The target is a CENP-V/GFA domain-containing protein from Sphingomonadales.

Target sequence: MIGGQCLCGQVAVAISRRPDCINMCNCRLCRATGAAWGYFDRSEVTVTGPTAQFVRSDLDDPWLTINFCPRCGSTTHYDATPAHPSDRLGVNTRLFAQDALDGIPVTYQDGRAVMTEDDDFVTTGSGVIGDGKAF

Starting minibinder sequence: QRLTRDQLEFRIERMQRKIMRVIRRIIERRERRRNHPEEPEELKEEEEEEERDLRKLAIYIIQYIELQRQLQ

All structures and binding effects described here are computed predictions, not experimental measurements.

The first design changes binder Asp6 to Arg and Arg24 to Asp. Asp6 forms a salt bridge with target Arg17 and hydrogen bonds with target Asp20, while Arg24 pairs with target Asp61. The prediction is a large regression from the parent, meaning the best design so far. No reliable binding pose emerges, plausibly because both substitutions put like charges where opposite ones met.

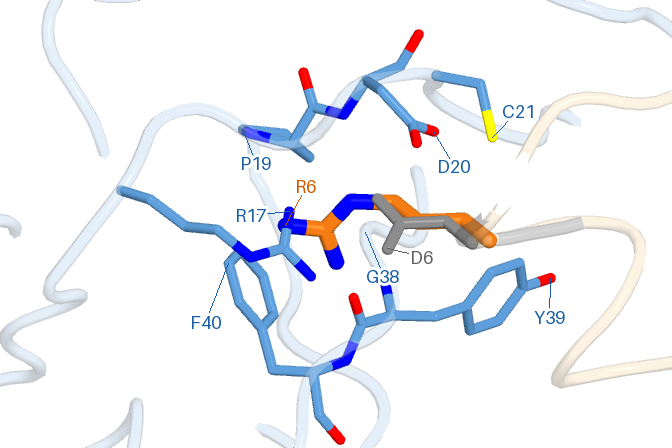
Asp6 to Arg, overlaid on the parent's pose, with the old side chain gray, the new one orange and target residues, including Arg17 and Asp20, blue. In every panel, a dashed line is a polar contact in that particular model; the text counts only contacts that most of the models share.

Binder Asp6 to Ser, on its own, replaces the carboxylate facing target Arg17 with a hydroxyl. The computed outcome is a loss of binding. The binder's placement is uncertain, but a neutral serine cannot keep the salt bridge, which may account for the cost.

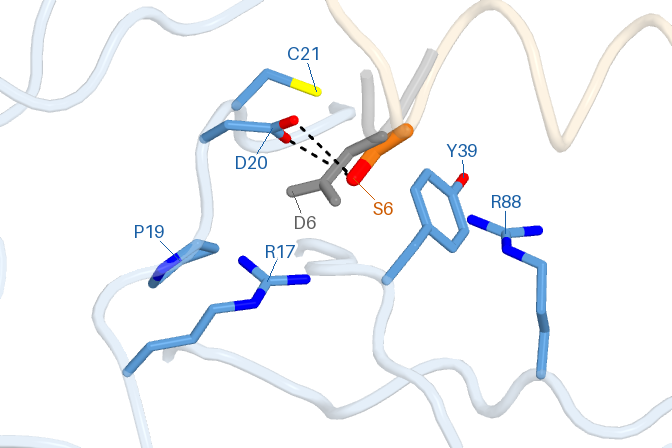
Asp6 to Ser, near target Arg17, Asp20 and Arg88.

The next design combines binder Glu13 to Lys, Arg17 to Gln and Arg21 to Tyr. Glu13 contacts target Ser86 and Arg88, Arg17 lies against target Trp63 and His84, and Arg21 meets target Glu117. Modelled binding trails far behind the parent's, and the complex is poorly defined. Lysine might repel target Arg88, though any of the three could be responsible.

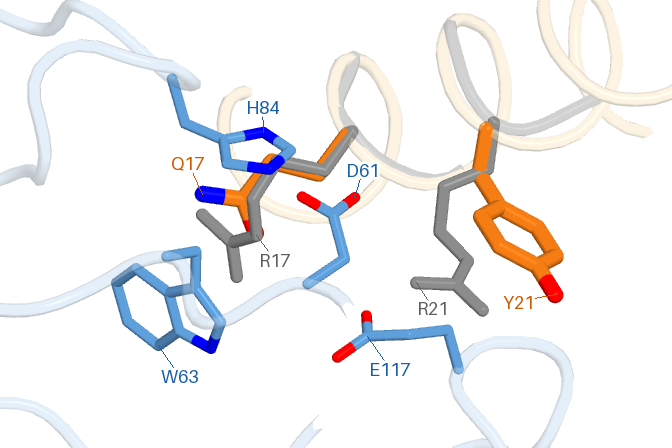
Arg21 to Tyr and Arg17 to Gln, overlaid on the parent's pose near target Trp63, His84 and Glu117.

Binder Asp6 to Gly removes the side chain that sits by target Arg17 and Asp20. This is predicted to be highly detrimental, leaving no dependable pose. Glycine gives up the charge, as serine does, and may also loosen the start of the first helix.

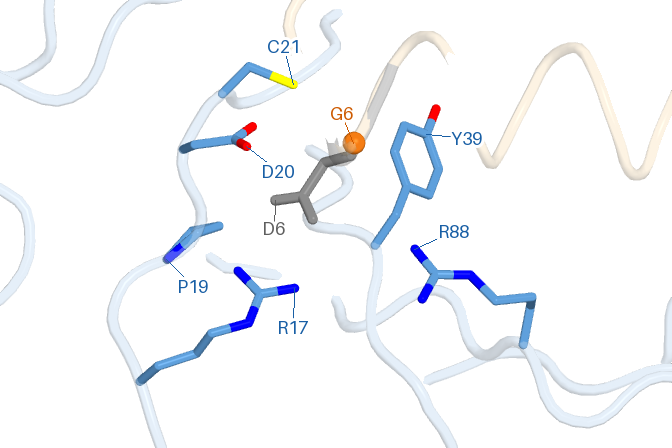
Asp6 to Gly, overlaid on the parent's pose beside target Arg17 and Asp20.

Binder Phe10 to Leu, Arg17 to Phe and Arg25 to Tyr come together. Phe10 rests on target Tyr39, Arg17 on target Trp63 and His84, and Arg25 only grazes target Asp118. The resulting binder is expected to grip far less firmly than the parent. With no trustworthy structure, the loss cannot be traced to a particular contact.

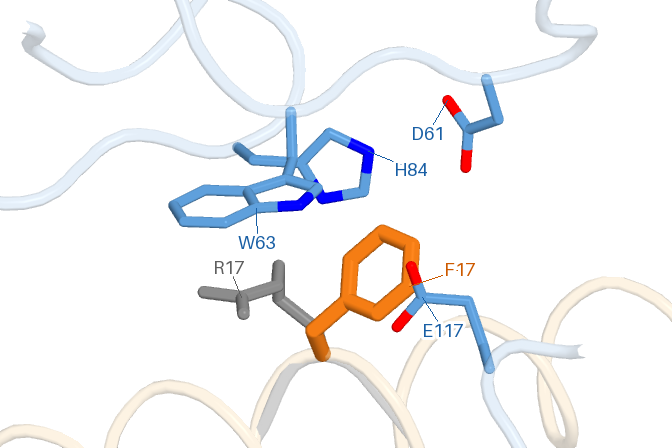
Arg17 to Phe, overlaid on the parent's pose near target Trp63 and His84.

Binder Met20 to Arg alters a first-helix residue that has no lasting contact with the target. Next to the parent, the variant is predicted to bind better. Arg20 lies against target His84 and hydrogen bonds to it, suggesting that a long polar side chain reaches a partner methionine cannot use. Elsewhere, binder Asp6 gains a salt bridge to target Arg88, while binder Arg14 loses one to target Glu117. This design becomes the parent.

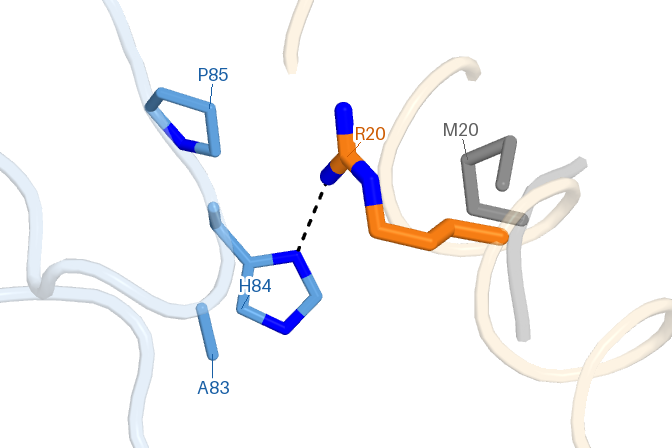
Met20 to Arg, beside target Ala83, His84 and Pro85.

On that background, binder Asp6 to Trp joins Phe10 to Trp and Arg17 to Val. Asp6 now bridges target Arg17 and Arg88, Phe10 touches target Tyr39 and Trp63, and binder Arg17 leans on target Trp63 and His84. The computed result is a steep regression, without a credible pose. Losing Asp6 is a reasonable suspect given its single substitutions, but the other two changes cannot be judged separately.

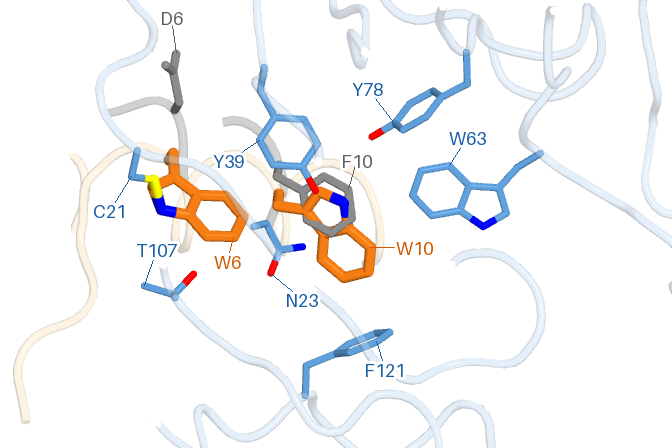
Asp6 to Trp and Phe10 to Trp, with target Tyr39, Trp63, Tyr78 and Phe121.

Binder Arg14 to Leu and Arg24 to Met trade two positive charges for hydrophobic groups. Arg14 engages the target's Asp119 backbone, Asp120 and Phe121, and Arg24 pairs with target Asp61. The predicted outcome is a large loss of binding. Leu14 settles against target Trp63 and Phe121, while Met24 finds no stable partner. Nonpolar contact apparently fails to repay the lost polar interactions with these acidic loops.

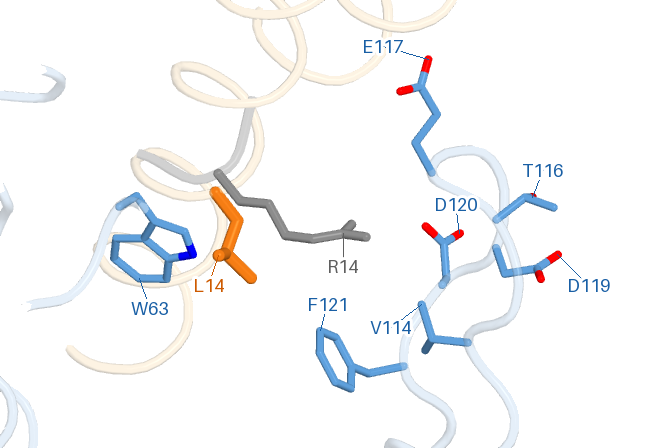
Arg14 to Leu, among target Trp63, Asp119, Asp120 and Phe121.

Binder Glu13 to Asp shortens the acid that hydrogen bonds to target Ser86 and rests against target Arg88. Modelled binding resembles the parent's. Asp13 keeps both contacts, so either length seems to serve. The substitution is not carried forward from this design.

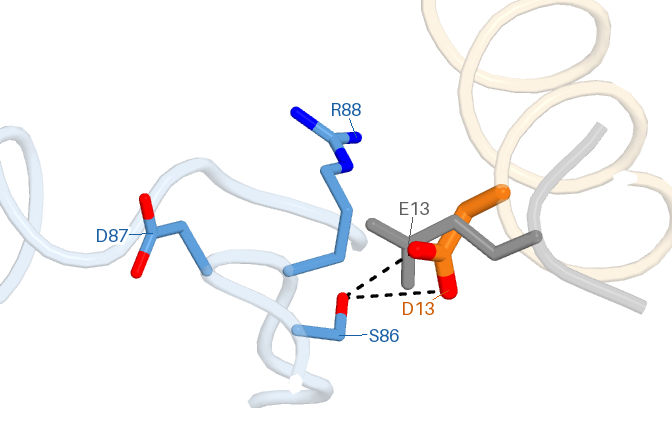
Glu13 to Asp, beside target Ser86, Asp87 and Arg88.

Another design makes binder Arg14 to Gln, Lys18 to Tyr and Arg24 to Gln. Arg14 and Lys18 hold the target loop running from Glu117 to Phe121, and Arg24 reaches target Asp61. Together they are predicted to be strongly detrimental. No clear pose is found, perhaps because three positive charges disappear opposite an acidic surface.

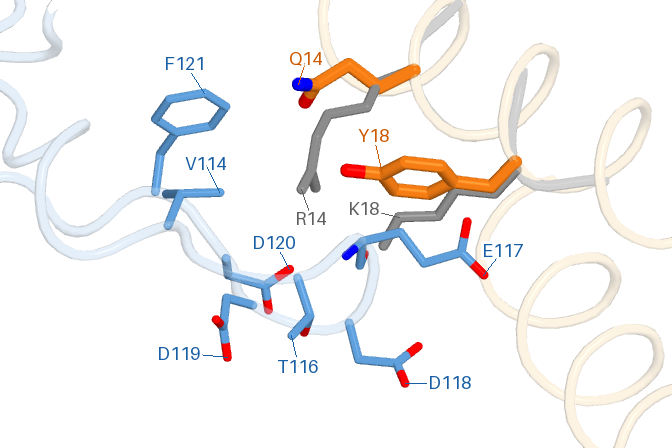
Arg14 to Gln and Lys18 to Tyr, overlaid on the parent's pose by target Glu117 through Phe121.

Binder Asp6 to Thr and Arg14 to Tyr replace, respectively, the partner of target Arg17 and Arg88 and that of target Asp119, Asp120 and Phe121. The pair yields a much weaker computed grip than the parent's. The docking is unresolved, though neither new side chain could preserve the old salt bridges.

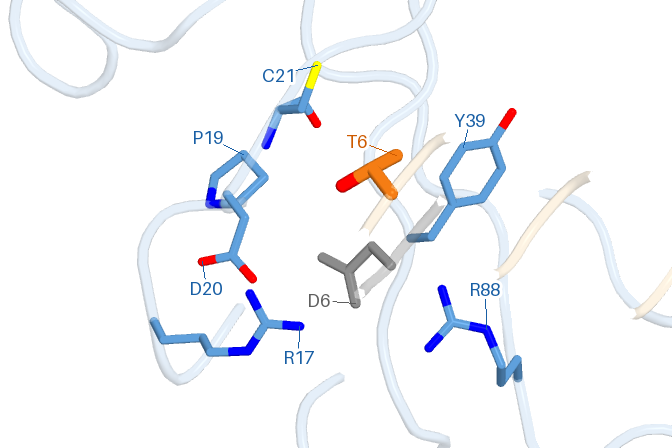
Asp6 to Thr, near target Arg17, Asp20 and Arg88.

Binder Phe10 to Leu, Val22 to Ser and Tyr60 to Ile span both helices. Phe10 meets target Tyr39 and Trp63, Val22 brushes target Glu117, and Tyr60 hydrogen bonds to target Asp118. The variant is expected to bind far worse than the parent and cannot be placed reliably. Both designs containing Leu10 fare badly, hinting that the ring matters, but neither isolates it.

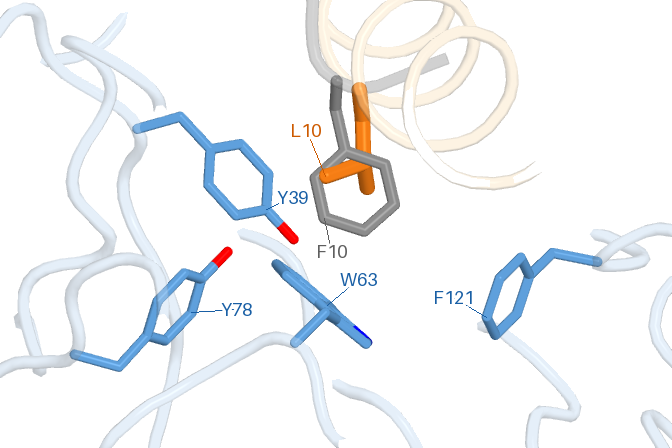
Phe10 to Leu, overlaid on the parent's pose among target Tyr39, Trp63, Tyr78 and Phe121.

Binder Thr4 to Asp changes a loop residue, just before the first helix, that hydrogen bonds to target Asp20. The prediction is a major step back from the parent. Asp4 still touches target Asp20 and meets Cys21, but two negative charges now sit close together. The backbone hydrogen bonds from binder Arg5 and Asp6 to target Asp20 vanish, as does the bond from binder Gln7 to target Thr107. Repulsion probably unseats this end of the helix.

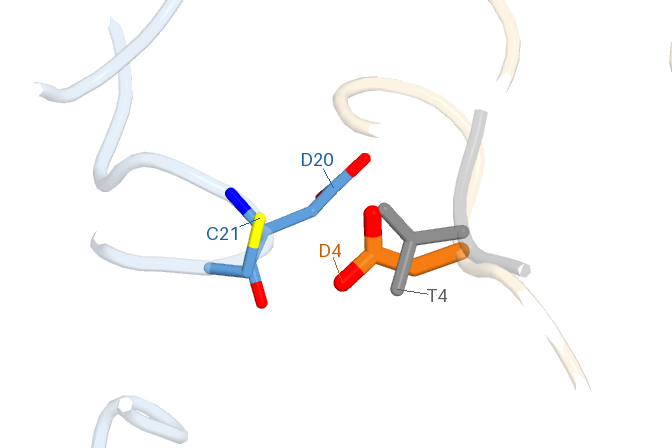
Thr4 to Asp, beside target Asp20 and Cys21.

Binder Arg24 to Phe and Lys56 to Leu replace the salt-bridge partners of target Asp61 and Asp118, respectively. The modelled outcome is a loss of binding. Phe24 makes no persistent contact and Leu56 only skims target Asp118, consistent with these carboxylates offering little to hydrophobic side chains.

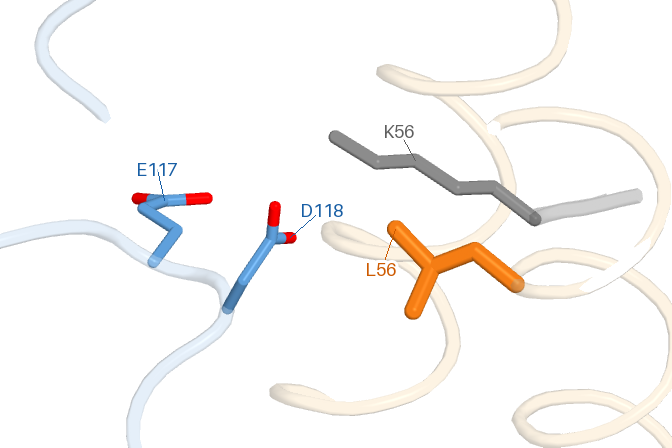
Lys56 to Leu, near target Glu117 and Asp118.

Binder Arg5 to Glu, Glu9 to Lys and Lys56 to Arg reverse two charges and conserve a third. Arg5 bonds through its backbone to target Asp20, Glu9 lies on target Arg88, and Lys56 pairs with target Asp118. Predicted binding surpasses the parent's. Glu5 keeps the backbone bond, Lys9 stays against target Arg88 despite their like charges, and Arg56 bridges both target Glu117 and Asp118. Arginine's broader charged group may help, although its share cannot be separated from the others. All three pass into the new parent.

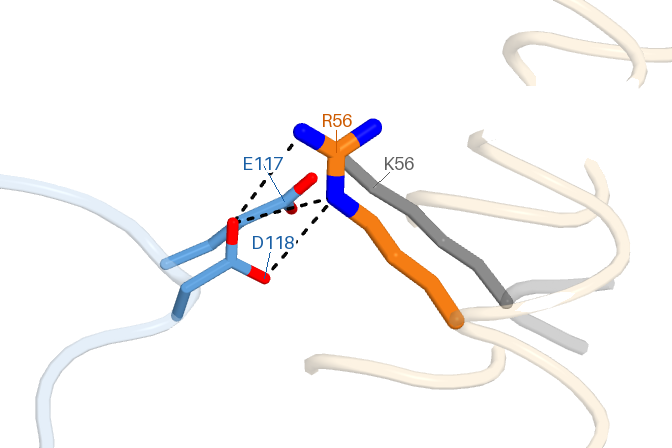
Lys56 to Arg, near target Glu117 and Asp118.

Binder Arg14 to Tyr now appears alone, at the residue that bonds to the target's Asp119 backbone, pairs with Asp120 and touches Phe121. It is predicted to be detrimental. Tyr14 retains the contact with target Phe121 but neither polar interaction, suggesting that packing alone is not enough here, in line with the Leu14 design.

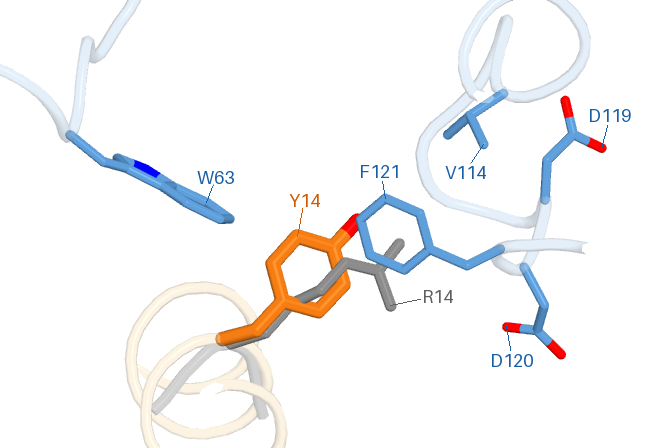
Arg14 to Tyr, with target Asp119, Asp120 and Phe121.

Next come binder Asp6 to Pro, Arg20 to Thr and Arg25 to Tyr. In the parent, Asp6 pairs with target Arg17 and Arg88, Arg20 bonds to target His84, and Arg25 has a salt bridge to target Glu117. This binder is expected to hold the target far less firmly. Its pose is indeterminate; the loss of three charged contacts is a likely cause, and proline also lacks a backbone hydrogen to donate.

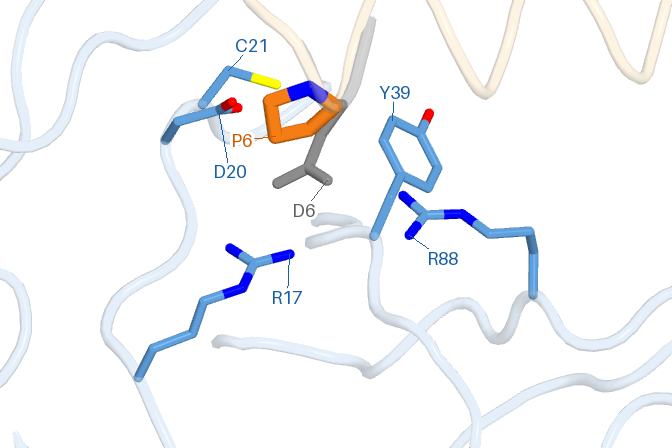
Asp6 to Pro, overlaid on the parent's pose near target Arg17, Asp20 and Arg88.

Binder Phe10 to Trp and Glu13 to Asp enlarge the ring on target Tyr39 and Trp63 and shorten the acid by target Ser86 and Arg88. Compared with the parent, the variant is computed to bind better. Trp10 nestles against target Tyr39 and Phe121 and hydrogen bonds to Tyr78, while Asp13 keeps the old contacts. Binder Lys9 gains a salt bridge to target Asp41, though binder Asp6 loses its bridge to target Arg88. Since Asp13 alone is neutral in an earlier parent, tryptophan, with its larger ring and hydrogen bond donor, is the likelier source of the gain. Both substitutions are kept.

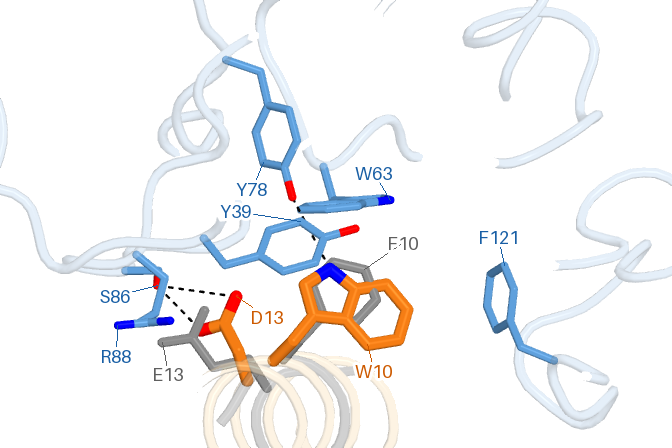
Phe10 to Trp and Glu13 to Asp, with target Tyr39, Tyr78, Ser86, Arg88 and Phe121.

Binder Arg21 to Lys conserves the charge of a residue that now pairs with target Asp61, bonds to its backbone and touches target His84. The prediction is essentially no change from the parent, which is retained. Lys21 makes only glancing contact with target Asp60 and Asp61. The contacts do not readily explain why that costs so little.

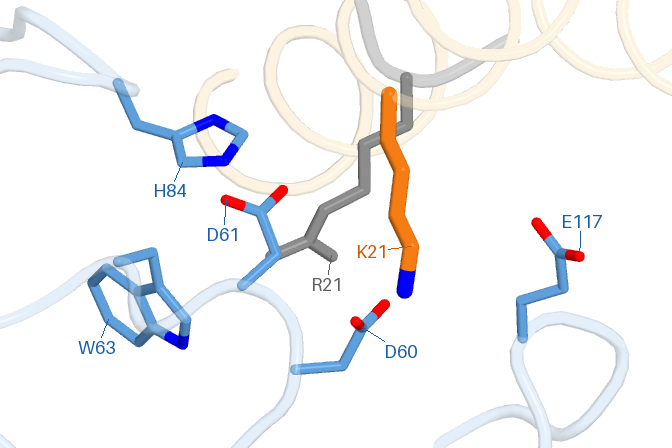
Arg21 to Lys, near target Asp60, Asp61 and His84.

The best design overall carries Arg5 to Glu, Glu9 to Lys, Phe10 to Trp, Glu13 to Asp, Met20 to Arg and Lys56 to Arg. It is predicted to bind far better than the starting binder, with a confidently modelled interface.

Final sequence: QRLTEDQLKWRIDRMQRKIRRVIRRIIERRERRRNHPEEPEELKEEEEEEERDLRRLAIYIIQYIELQRQLQ

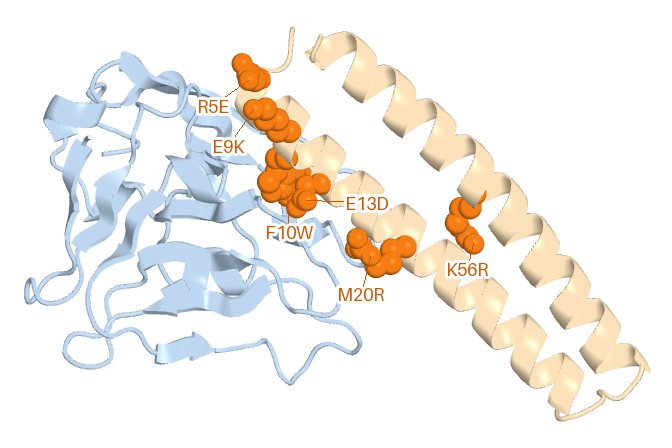
The final complex, with the target pale blue, the binder pale orange and side chains that differ from the start as orange spheres.

Against this target, the predictions favor a binder whose first helix carries most of the interface. At its start, they favor Thr4 beside target Asp20 and Asp6 facing target Arg17. Binder position 10 suits a large aromatic, apparently best a tryptophan reaching target Tyr39, Tyr78 and Phe121, and position 13 accepts either acid beside target Ser86 and Arg88.

Farther along, the predictions favor long, positive side chains: Arg14 at target Asp119 and Phe121, Arg20 at target His84 and, on evidence from combined substitutions, Arg24 at target Asp61 and a basic residue at second-helix position 56 by target Asp118. Binder position 21 tolerates lysine or arginine. Binder Arg17, Lys18 and Tyr60 also make contacts, but none is tested alone. The changes to avoid are an acid at binder position 4, replacement of Asp6, and uncharged residues in place of the basic ones facing the target's acidic loops.